Target, an antibiotic biosynthesis monooxygenase from Cytophagales (possibly one domain of it): MITRIVKMYFSEETAPLFLEIFEKHKVAIRNFPGCSHLQLVKEMDVPNCYCTVSRWDRQQSLENYRDSELFITVWRQVKPLFIRKTDAFSLEDFITVA

Starting binder, a nanobody, with residues numbered straight along the chain as shown: QVQLVESGGGSVQAGGSLRLSCAASGSTSGIFVNGWYRQAPGKQRELVAAITSDGLTNYADFVKGRFTISRDNAKNTVYLQMNSLKPEDTAVYYCKALKRPYDDDYGPEEYWGQGTQVTVSS

Predicted structure:
Amino acid sequence: MITRIVKMYFSEETAPLFLEIFEKHKVAIRNFPGCSHLQLVKEMDVPNCYCTVSRWDRQQSLENYRDSELFITVWRQVKPLFIRKTDAFSLEDFITVA
Amino acid sequence: QVQLVESGGGSVQAGGSLRLSCAASGSTSGIFVNGWYRQAPGKQRELVAAITSDGLTNYADFVKGRFTISRDNAKNTVYLQMNSLKPEDTAVYYCKALKRPYDDDYGPEEYWGQGTQVTVSS
Repeated sequence: MITRIVKMYFSEETAPLFLEIFEKHKVAIRNFPGCSHLQLVKEMDVPNCYCTVSRWDRQQSLENYRDSELFITVWRQVKPLFIRKTDAFSLEDFITVA
Repeated sequence: QVQLVESGGGSVQAGGSLRLSCAASGSTSGIFVNGWYRQAPGKQRELVAAITSDGLTNYADFVKGRFTISRDNAKNTVYLQMNSLKPEDTAVYYCKALKRPYDDDYGPEEYWGQGTQVTVSS
């Protein structure tokens, strides 16, 4: 199980545009083969900073998503809205406490 | 260096219309967002509308359906068409531009106009 974290930085002007794009595509992303979780969270105390938290059954499923037309279409629209480089990384399950 | 000059403000009766213009000059290459803000006396400056170089627009909730932002790239000019004006729209209106710096490690450069007064009487 892979957790993918993508932290994105927007301006007051561009954050609402990102939210519209996410709203339009969120169900398609969530239903992509191998995706089991998709959440959009806000960074506390940092204006217009949003983070996606997604979970994938395996690394190949995440790679298939990132190579997909869905990802390319969404990213092409979102990337121009950033005010600085994203922070993004993948995590694999290690220890889970129930 | 970018300079922004607003025009088209003035006085109008409630229900009337105005069209604001924001002409950009100087090093305008790399502007990727334009916006209109307003500030009424004793209030904080607030976003009214924004447009990207790709033509995506967004509007504050309080102006939905009444205002339209547009851009004429050939003239480096951004417009705000303001219809169905209300007394609460009375404010100084400012245009803003965001420009990407040459080095992506810095945040965008912000440029502001000096503002144009809009007064809406009952």

Every structure and every verdict on binding below is computed, read from a predicted interface and not from a measurement.

Round 1 takes the starting design as the template and makes two changes: histidine in place of Phe32 and proline in place of Glu109. Phe32, in CDR1 (the first binding loop), lightly meets Pro80 and Phe82 of the target; Glu109, late in CDR3, has no lasting target contact. The pair is predicted to be severely damaging, and the template stays. Neither new residue is placed reliably, so no new contacts can be read. Histidine is smaller and more polar than phenylalanine, which may suit this greasy spot less well, but the proline could equally be at fault.

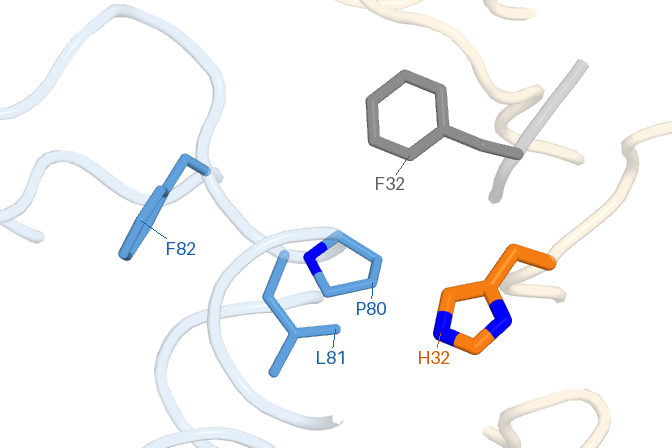
Histidine in place of Phe32, with the old side chain gray, the new one orange and target residues Pro80, Leu81 and Phe82 blue. Dashes in these pictures mark polar contacts in a single prediction; the text goes by what most predictions agree on, which may be fewer bonds.

Round 2 puts asparagine in place of Thr57, in CDR2, where the threonine only brushes the target's Leu17. The change is predicted to be tolerated, with binding about the same, and the template is kept. Asparagine brushes Leu17 just as lightly. One small polar side chain replaces another at the rim of the contact, which probably explains why so little happens.

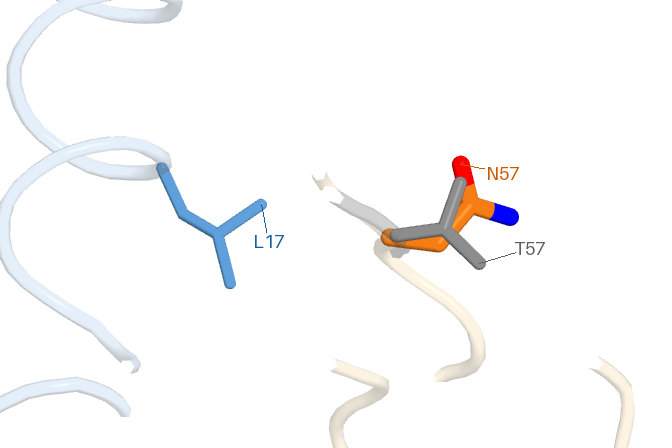
Asparagine in place of Thr57, near Leu17 of the target.

Round 3 brings tyrosine in place of Leu98 and leucine in place of Pro108, both in CDR3. Leu98 has slight contact with the target's Ser11 and Glu13, while Pro108 rests against its Ile83. Together they are predicted to bind much more weakly, so the template does not move. The model gives no dependable position for either residue. Tyrosine is bulkier than leucine and may not fit, though this round cannot separate it from the loss of the proline.

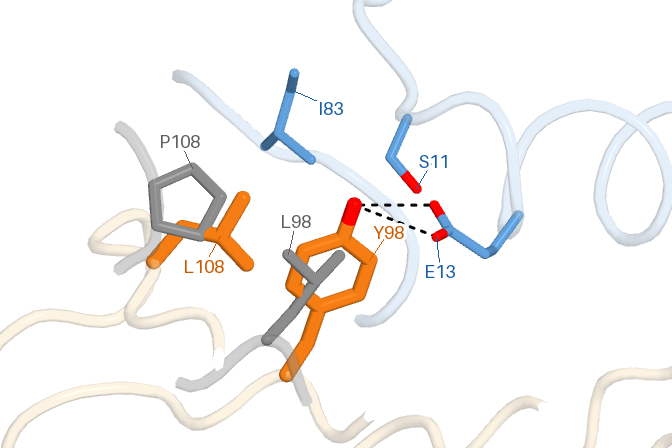
Tyrosine in place of Leu98 and leucine in place of Pro108, with target residues Ser11, Glu13 and Ile83.

Round 4 tries valine in place of Asn58. In CDR2, the asparagine side chain hydrogen-bonds to the backbone of the target's Glu13 and lies against Pro16 and Leu17. The change is expected to hurt, and the template remains. The valine's contacts cannot be read with confidence, but its side chain cannot hydrogen-bond at all, so losing that link to Glu13 is the likely cost.

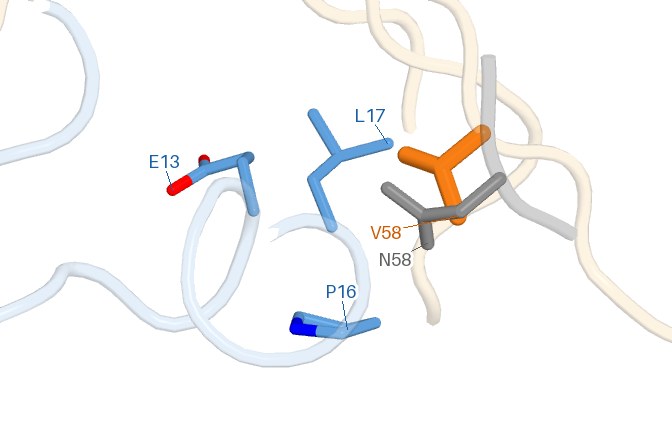
Valine in place of Asn58, with target residues Glu13, Pro16 and Leu17.

Round 5 combines tyrosine in place of Phe32 with glutamine in place of Pro108. The template's phenylalanine lightly meets Pro80 and Phe82 of the target, and its proline sits on Ile83. The double change is predicted to bind more weakly and is not carried forward. Again, neither new side chain has a trustworthy position. Glutamine offers a polar group to a greasy isoleucine, a plausible drawback, but tyrosine's share is unknown.

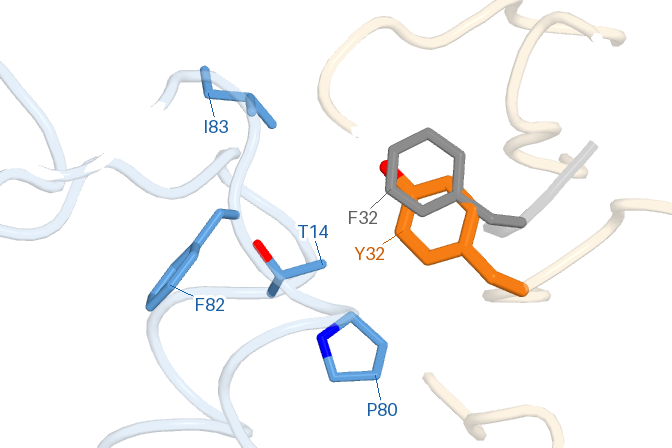
Tyrosine in place of Phe32, with target residues Thr14, Pro80, Phe82 and Ile83.

Round 6 places arginine at Ala50, a CDR2 residue whose small side chain rests against the target's Glu13. This is predicted to destabilize the complex strongly, and the template holds. The arginine's contacts are unresolved. Its positive charge ought to suit Glu13, so sheer size is the likelier problem.

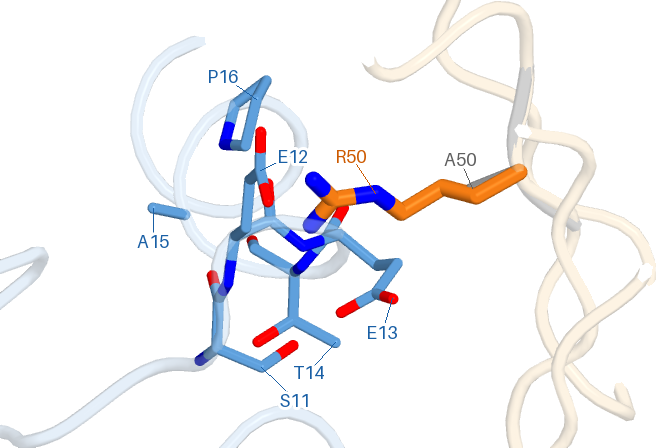
Arginine in place of Ala50, laid onto the earlier design's pose, with target residues Ser11, Glu12, Glu13, Thr14, Ala15 and Pro16.

Round 7 makes two changes in CDR2: proline in place of Asp54, which grazes the target's Pro80, and serine in place of Asn58, with its hydrogen bond to the backbone of Glu13 and its contacts with Pro16 and Leu17. The pair is expected to hurt, and the template is retained. No reliable contacts emerge for either. Serine is polar but shorter than asparagine, so it may fall short of the same partners; the proline may also contribute.

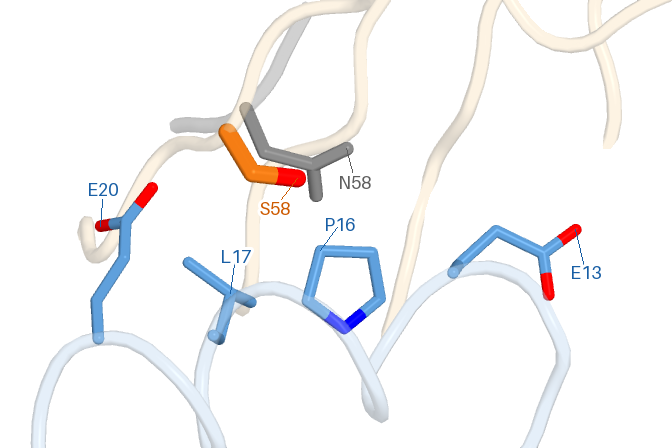
Serine in place of Asn58, with target residues Glu13, Pro16, Leu17 and Glu20.

Round 8 sets leucine in place of Tyr106, a CDR3 residue without lasting contact to the target. The change is predicted to bind more tightly, and the design with Leu106 becomes the template. Leucine now lightly touches the target's Ile83, and the binder's Tyr37, in the framework, gains contact with Glu12. A greasy side chain near an isoleucine is a reasonable match, though the new touch is slight.

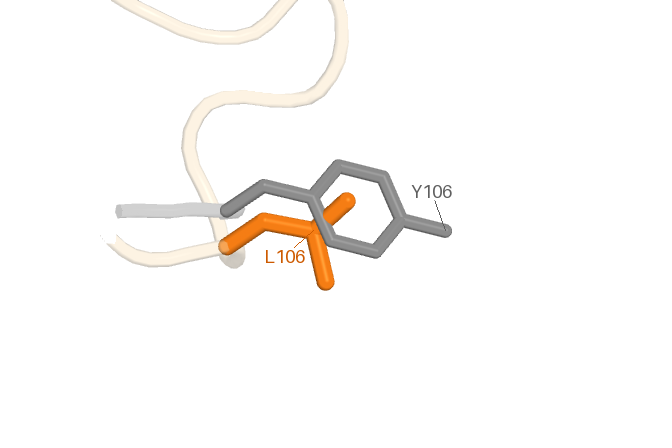
Leucine in place of Tyr106, with no target residue close enough to be drawn.

Round 9 returns to CDR1 with tryptophan in place of Phe32, which in this template lies against the target's Ile83. Alone, the change is predicted to bind more weakly, and the template stays. Yet tryptophan keeps Ile83 and adds a side-chain hydrogen bond to the backbone of Pro80, while the binder's Val33 gains Thr14. The binder's Leu47 loses Glu12, but the contacts as a whole do not clearly explain the decline.

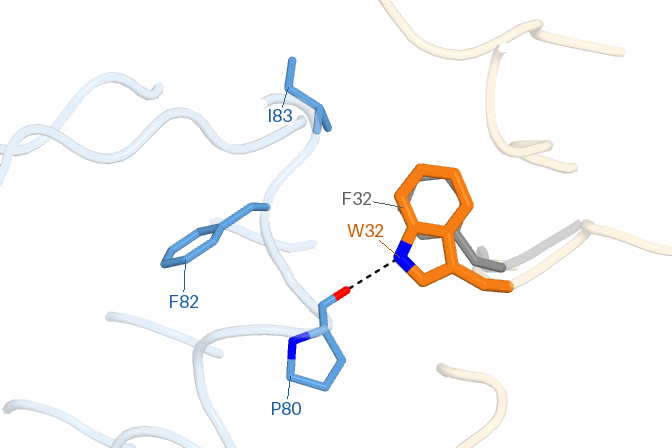
Tryptophan in place of Phe32, with target residues Pro80, Phe82 and Ile83.

Round 10 pairs isoleucine in place of Thr52, a CDR2 residue that skims the target's Leu17 and Leu81, with leucine in place of Pro108, which rests on Ile83. The combination is predicted to be severely damaging; the template is unchanged. Both new residues lack a dependable placement. Isoleucine and leucine are both greasy, so lost greasiness is not an obvious cause, and the blame cannot be divided.

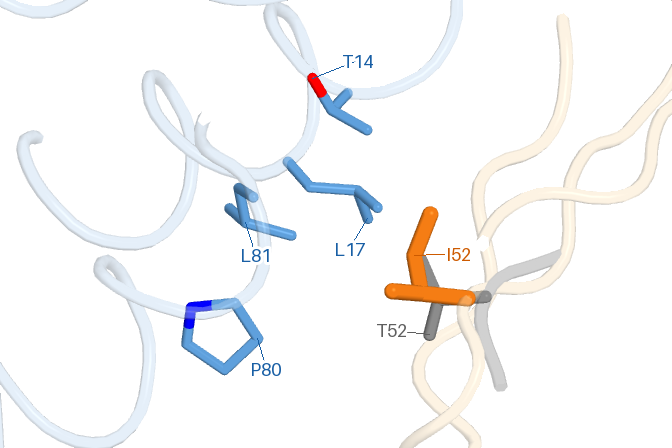
Isoleucine in place of Thr52, with target residues Thr14, Leu17, Pro80 and Leu81.

Round 11 joins asparagine in place of Phe32, which sits against the target's Ile83, with serine in place of Thr57, which brushes Leu17. Together they are predicted to weaken binding greatly, and the template stands. Asparagine's side chain hydrogen-bonds to the backbone of Pro80 but gives up Ile83. Serine still brushes Leu17 and reaches Glu20. Elsewhere, the binder's Thr52 gains Leu17 and Leu56 gains Ile21, but Val33 trades Glu13 for Thr14 and Tyr37 loses its hold on Glu12. Losing the aromatic ring at position 32 is a likely part of the cost.

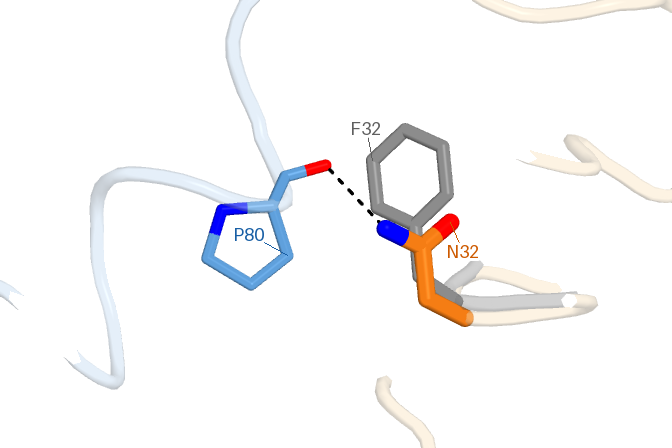
Asparagine in place of Phe32, with the old binder laid onto the new pose and target residue Pro80 shown.

Round 12 changes two CDR3 residues: arginine in place of Lys96, which forms a salt bridge with the target's Glu13, and methionine in place of Leu106, which lightly touches Ile83. The pair is predicted to destabilize the complex strongly, and the template is kept. Neither new contact can be read. Arginine keeps the positive charge, so charge alone does not explain the result; its different size and shape may matter, as may the methionine.

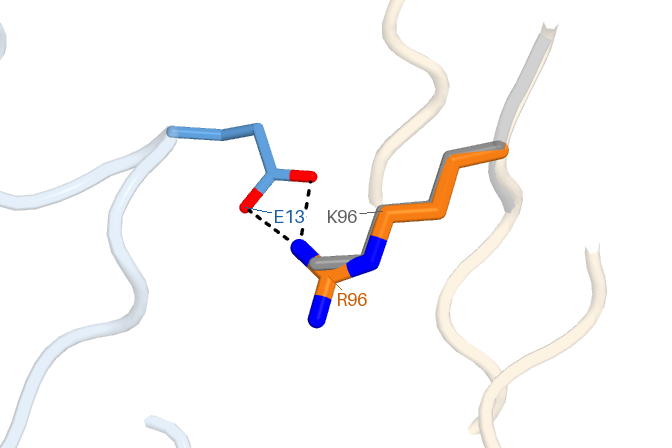
Arginine in place of Lys96, with target residue Glu13.

Round 13 introduces arginine in place of Pro101 and serine in place of Gly107, two CDR3 positions with no lasting target contact. Together they are predicted to be advantageous, and both enter the template. Arg101 still makes no steady contact, while Ser107 lightly touches the target's Ile83 and Arg84. Nearby, the binder's Asp104 gains a backbone-to-backbone hydrogen bond with Lys85. Serine supplies a small side chain where glycine has none, which may help, but the two changes are not tested apart.

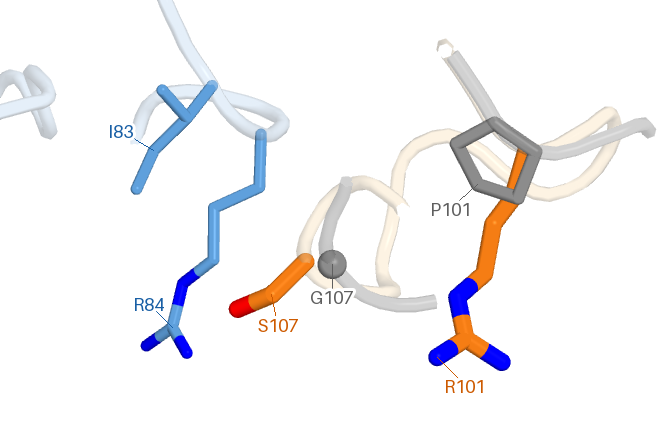
Arginine in place of Pro101 and serine in place of Gly107, with target residues Ile83 and Arg84.

Round 14 takes isoleucine in place of Phe32, which now lightly meets Pro80, Phe82 and Ile83, and phenylalanine in place of Leu56, a CDR2 residue resting on the target's Leu17. The pair is predicted to bind much more weakly and is dropped. Ile32 keeps Ile83, but Phe56 leaves Leu17 for Pro80 and Leu81, and the binder's Leu47 loses Glu12. The larger ring at position 56 may disturb the fit, though isoleucine's effect is not isolated.

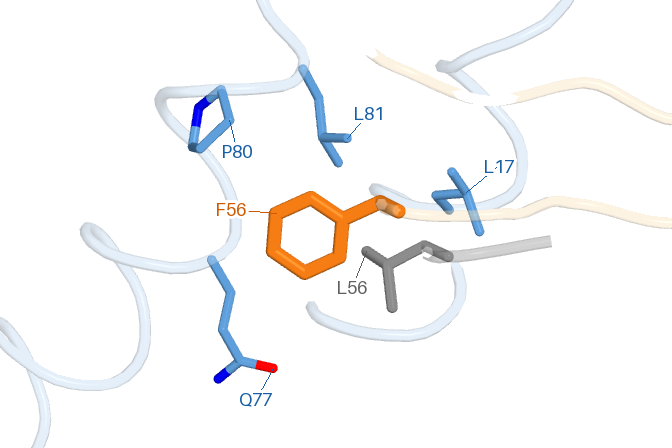
Phenylalanine in place of Leu56, with target residues Leu17, Gln77, Pro80 and Leu81.

Round 15 combines tryptophan in place of Phe32, with its light contacts to Pro80, Phe82 and Ile83, and threonine in place of Asp105, a CDR3 residue grazing the target's Arg84 and Lys85. The pair is predicted to stabilize the complex, and both changes join the template. Trp32 hydrogen-bonds through its side chain to the backbone of Pro80 and lies on Ile83; Val33 gains Thr14. Thr105 grazes only Arg84. The same tryptophan looked unfavorable in round 9, so its value may depend on the surrounding CDR3, but threonine's part remains unknown.

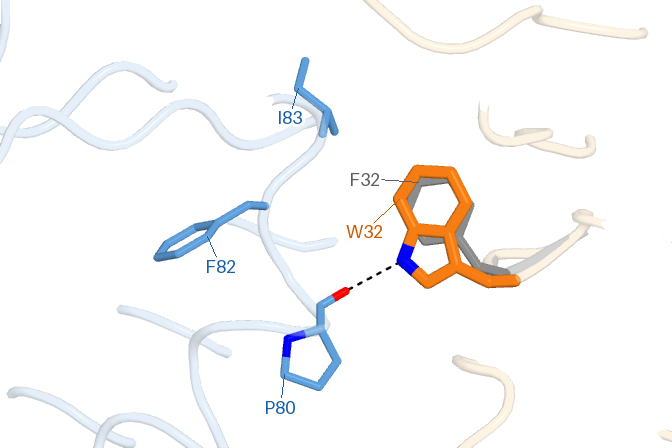
Tryptophan in place of Phe32, with target residues Pro80, Phe82 and Ile83.

Round 16 sets glycine in place of Leu98, which has slight contact with Ser11 and Glu13, and threonine in place of Ser107, which touches Ile83 and Arg84. This is predicted to be severely damaging, and the template stays. Both positions lose their target contacts. Trp32 gains Ser11, Thr14 and Leu81, but Val33 loses Thr14, Leu47 loses Glu12 and Leu56 loses Leu17. Glycine's missing side chain probably contributes.

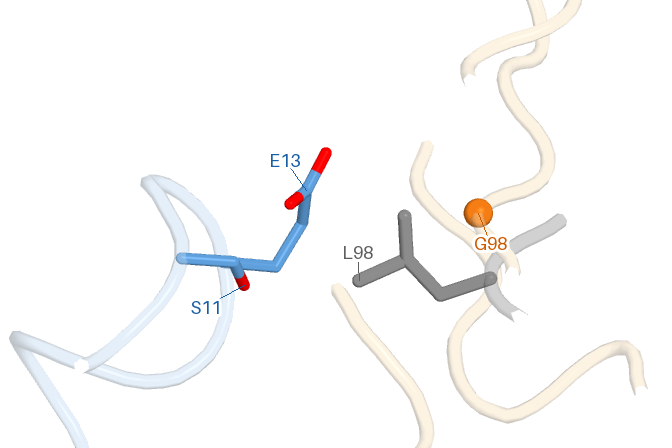
Glycine in place of Leu98, with target residues Ser11 and Glu13.

Round 17 places methionine at Ala50, which rests against the target's Glu13, and isoleucine at Thr105, which grazes Arg84. The two are expected to hurt badly, and the template is not altered. No dependable contacts can be read for either. Methionine is uncharged but much larger than alanine, which again points toward limited room at position 50, with isoleucine's role unresolved.

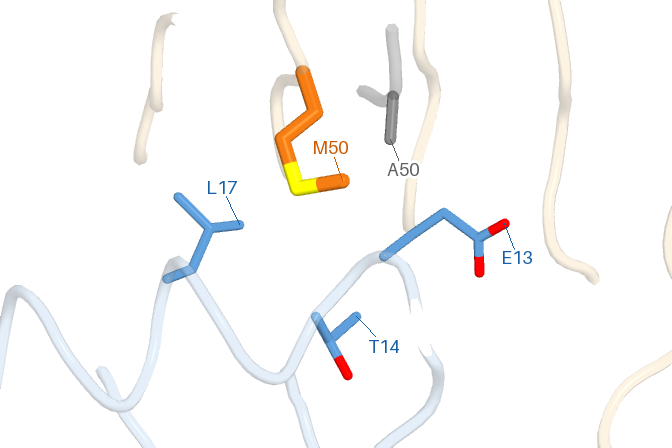
Methionine in place of Ala50, with target residues Glu13, Thr14 and Leu17.

Round 18 makes one change, phenylalanine in place of Leu98, the CDR3 residue lightly touching Ser11 and Glu13. It is predicted to weaken binding greatly, so leucine stays. The new ring has no reliable position. As phenylalanine is also greasy, its larger size is the more likely difficulty.

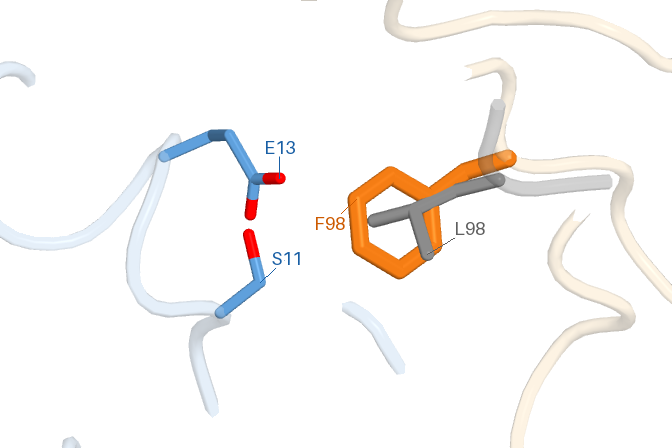
Phenylalanine in place of Leu98, with target residues Ser11 and Glu13.

Round 19 puts glycine in place of Arg100, whose side chain in CDR3 hydrogen-bonds to the backbone of the target's Pro80 and Phe82. The change is predicted to be severely damaging, and the template survives. Glycine has no side chain to make those bonds, the likeliest reason for the loss.

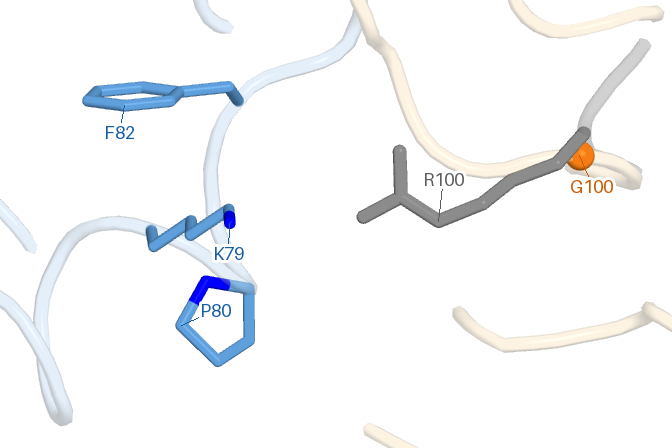
Glycine in place of Arg100, laid onto the earlier design's pose, with target residues Lys79, Pro80 and Phe82.

The best design is therefore the template from round 15, with Trp32, Arg101, Thr105, Leu106 and Ser107. It is predicted to bind far more tightly than the starting design: QVQLVESGGGSVQAGGSLRLSCAASGSTSGIWVNGWYRQAPGKQRELVAAITSDGLTNYADFVKGRFTISRDNAKNTVYLQMNSLKPEDTAVYYCKALKRRYDDTLSPEEYWGQGTQVTVSS

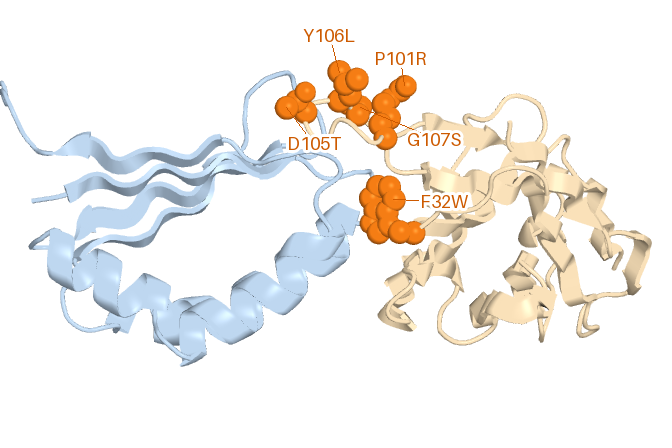
The whole final complex, with the target pale blue, the binder pale orange and the side chains that differ from the start shown as orange spheres.

For this target, the predictions favor a binder that serves two neighboring surfaces. Around the acidic Glu12 and Glu13, they favor Lys96 for its salt bridge, Tyr37 for hydrogen bonds, and a small residue at 50; arginine there fails alone, and methionine fails in company. Leucine at 98 looks finely sized, since phenylalanine alone is strongly unfavorable, and tyrosine and glycine fare badly in pairs. Beside Pro16 and Leu17, Asn58 is preferred to valine and probably to serine, while Leu56 supplies a greasy contact. Position 57 is more forgiving, at least of asparagine.

Along the stretch from Pro80 to Lys85, Arg100 is the clearest need, reaching the target's backbone. Position 32 favors a large aromatic, with tryptophan helpful only alongside Thr105 in the later template. Leu106 is favored near Ile83, and Ser107 may help, though it arrived with Arg101. Pro108 is best left alone: each replacement came with a partner, and each pair is predicted to be worse. The main things to avoid are bulk at 50 or 98 and the loss of polar side chains that hold the target at 58 and 100.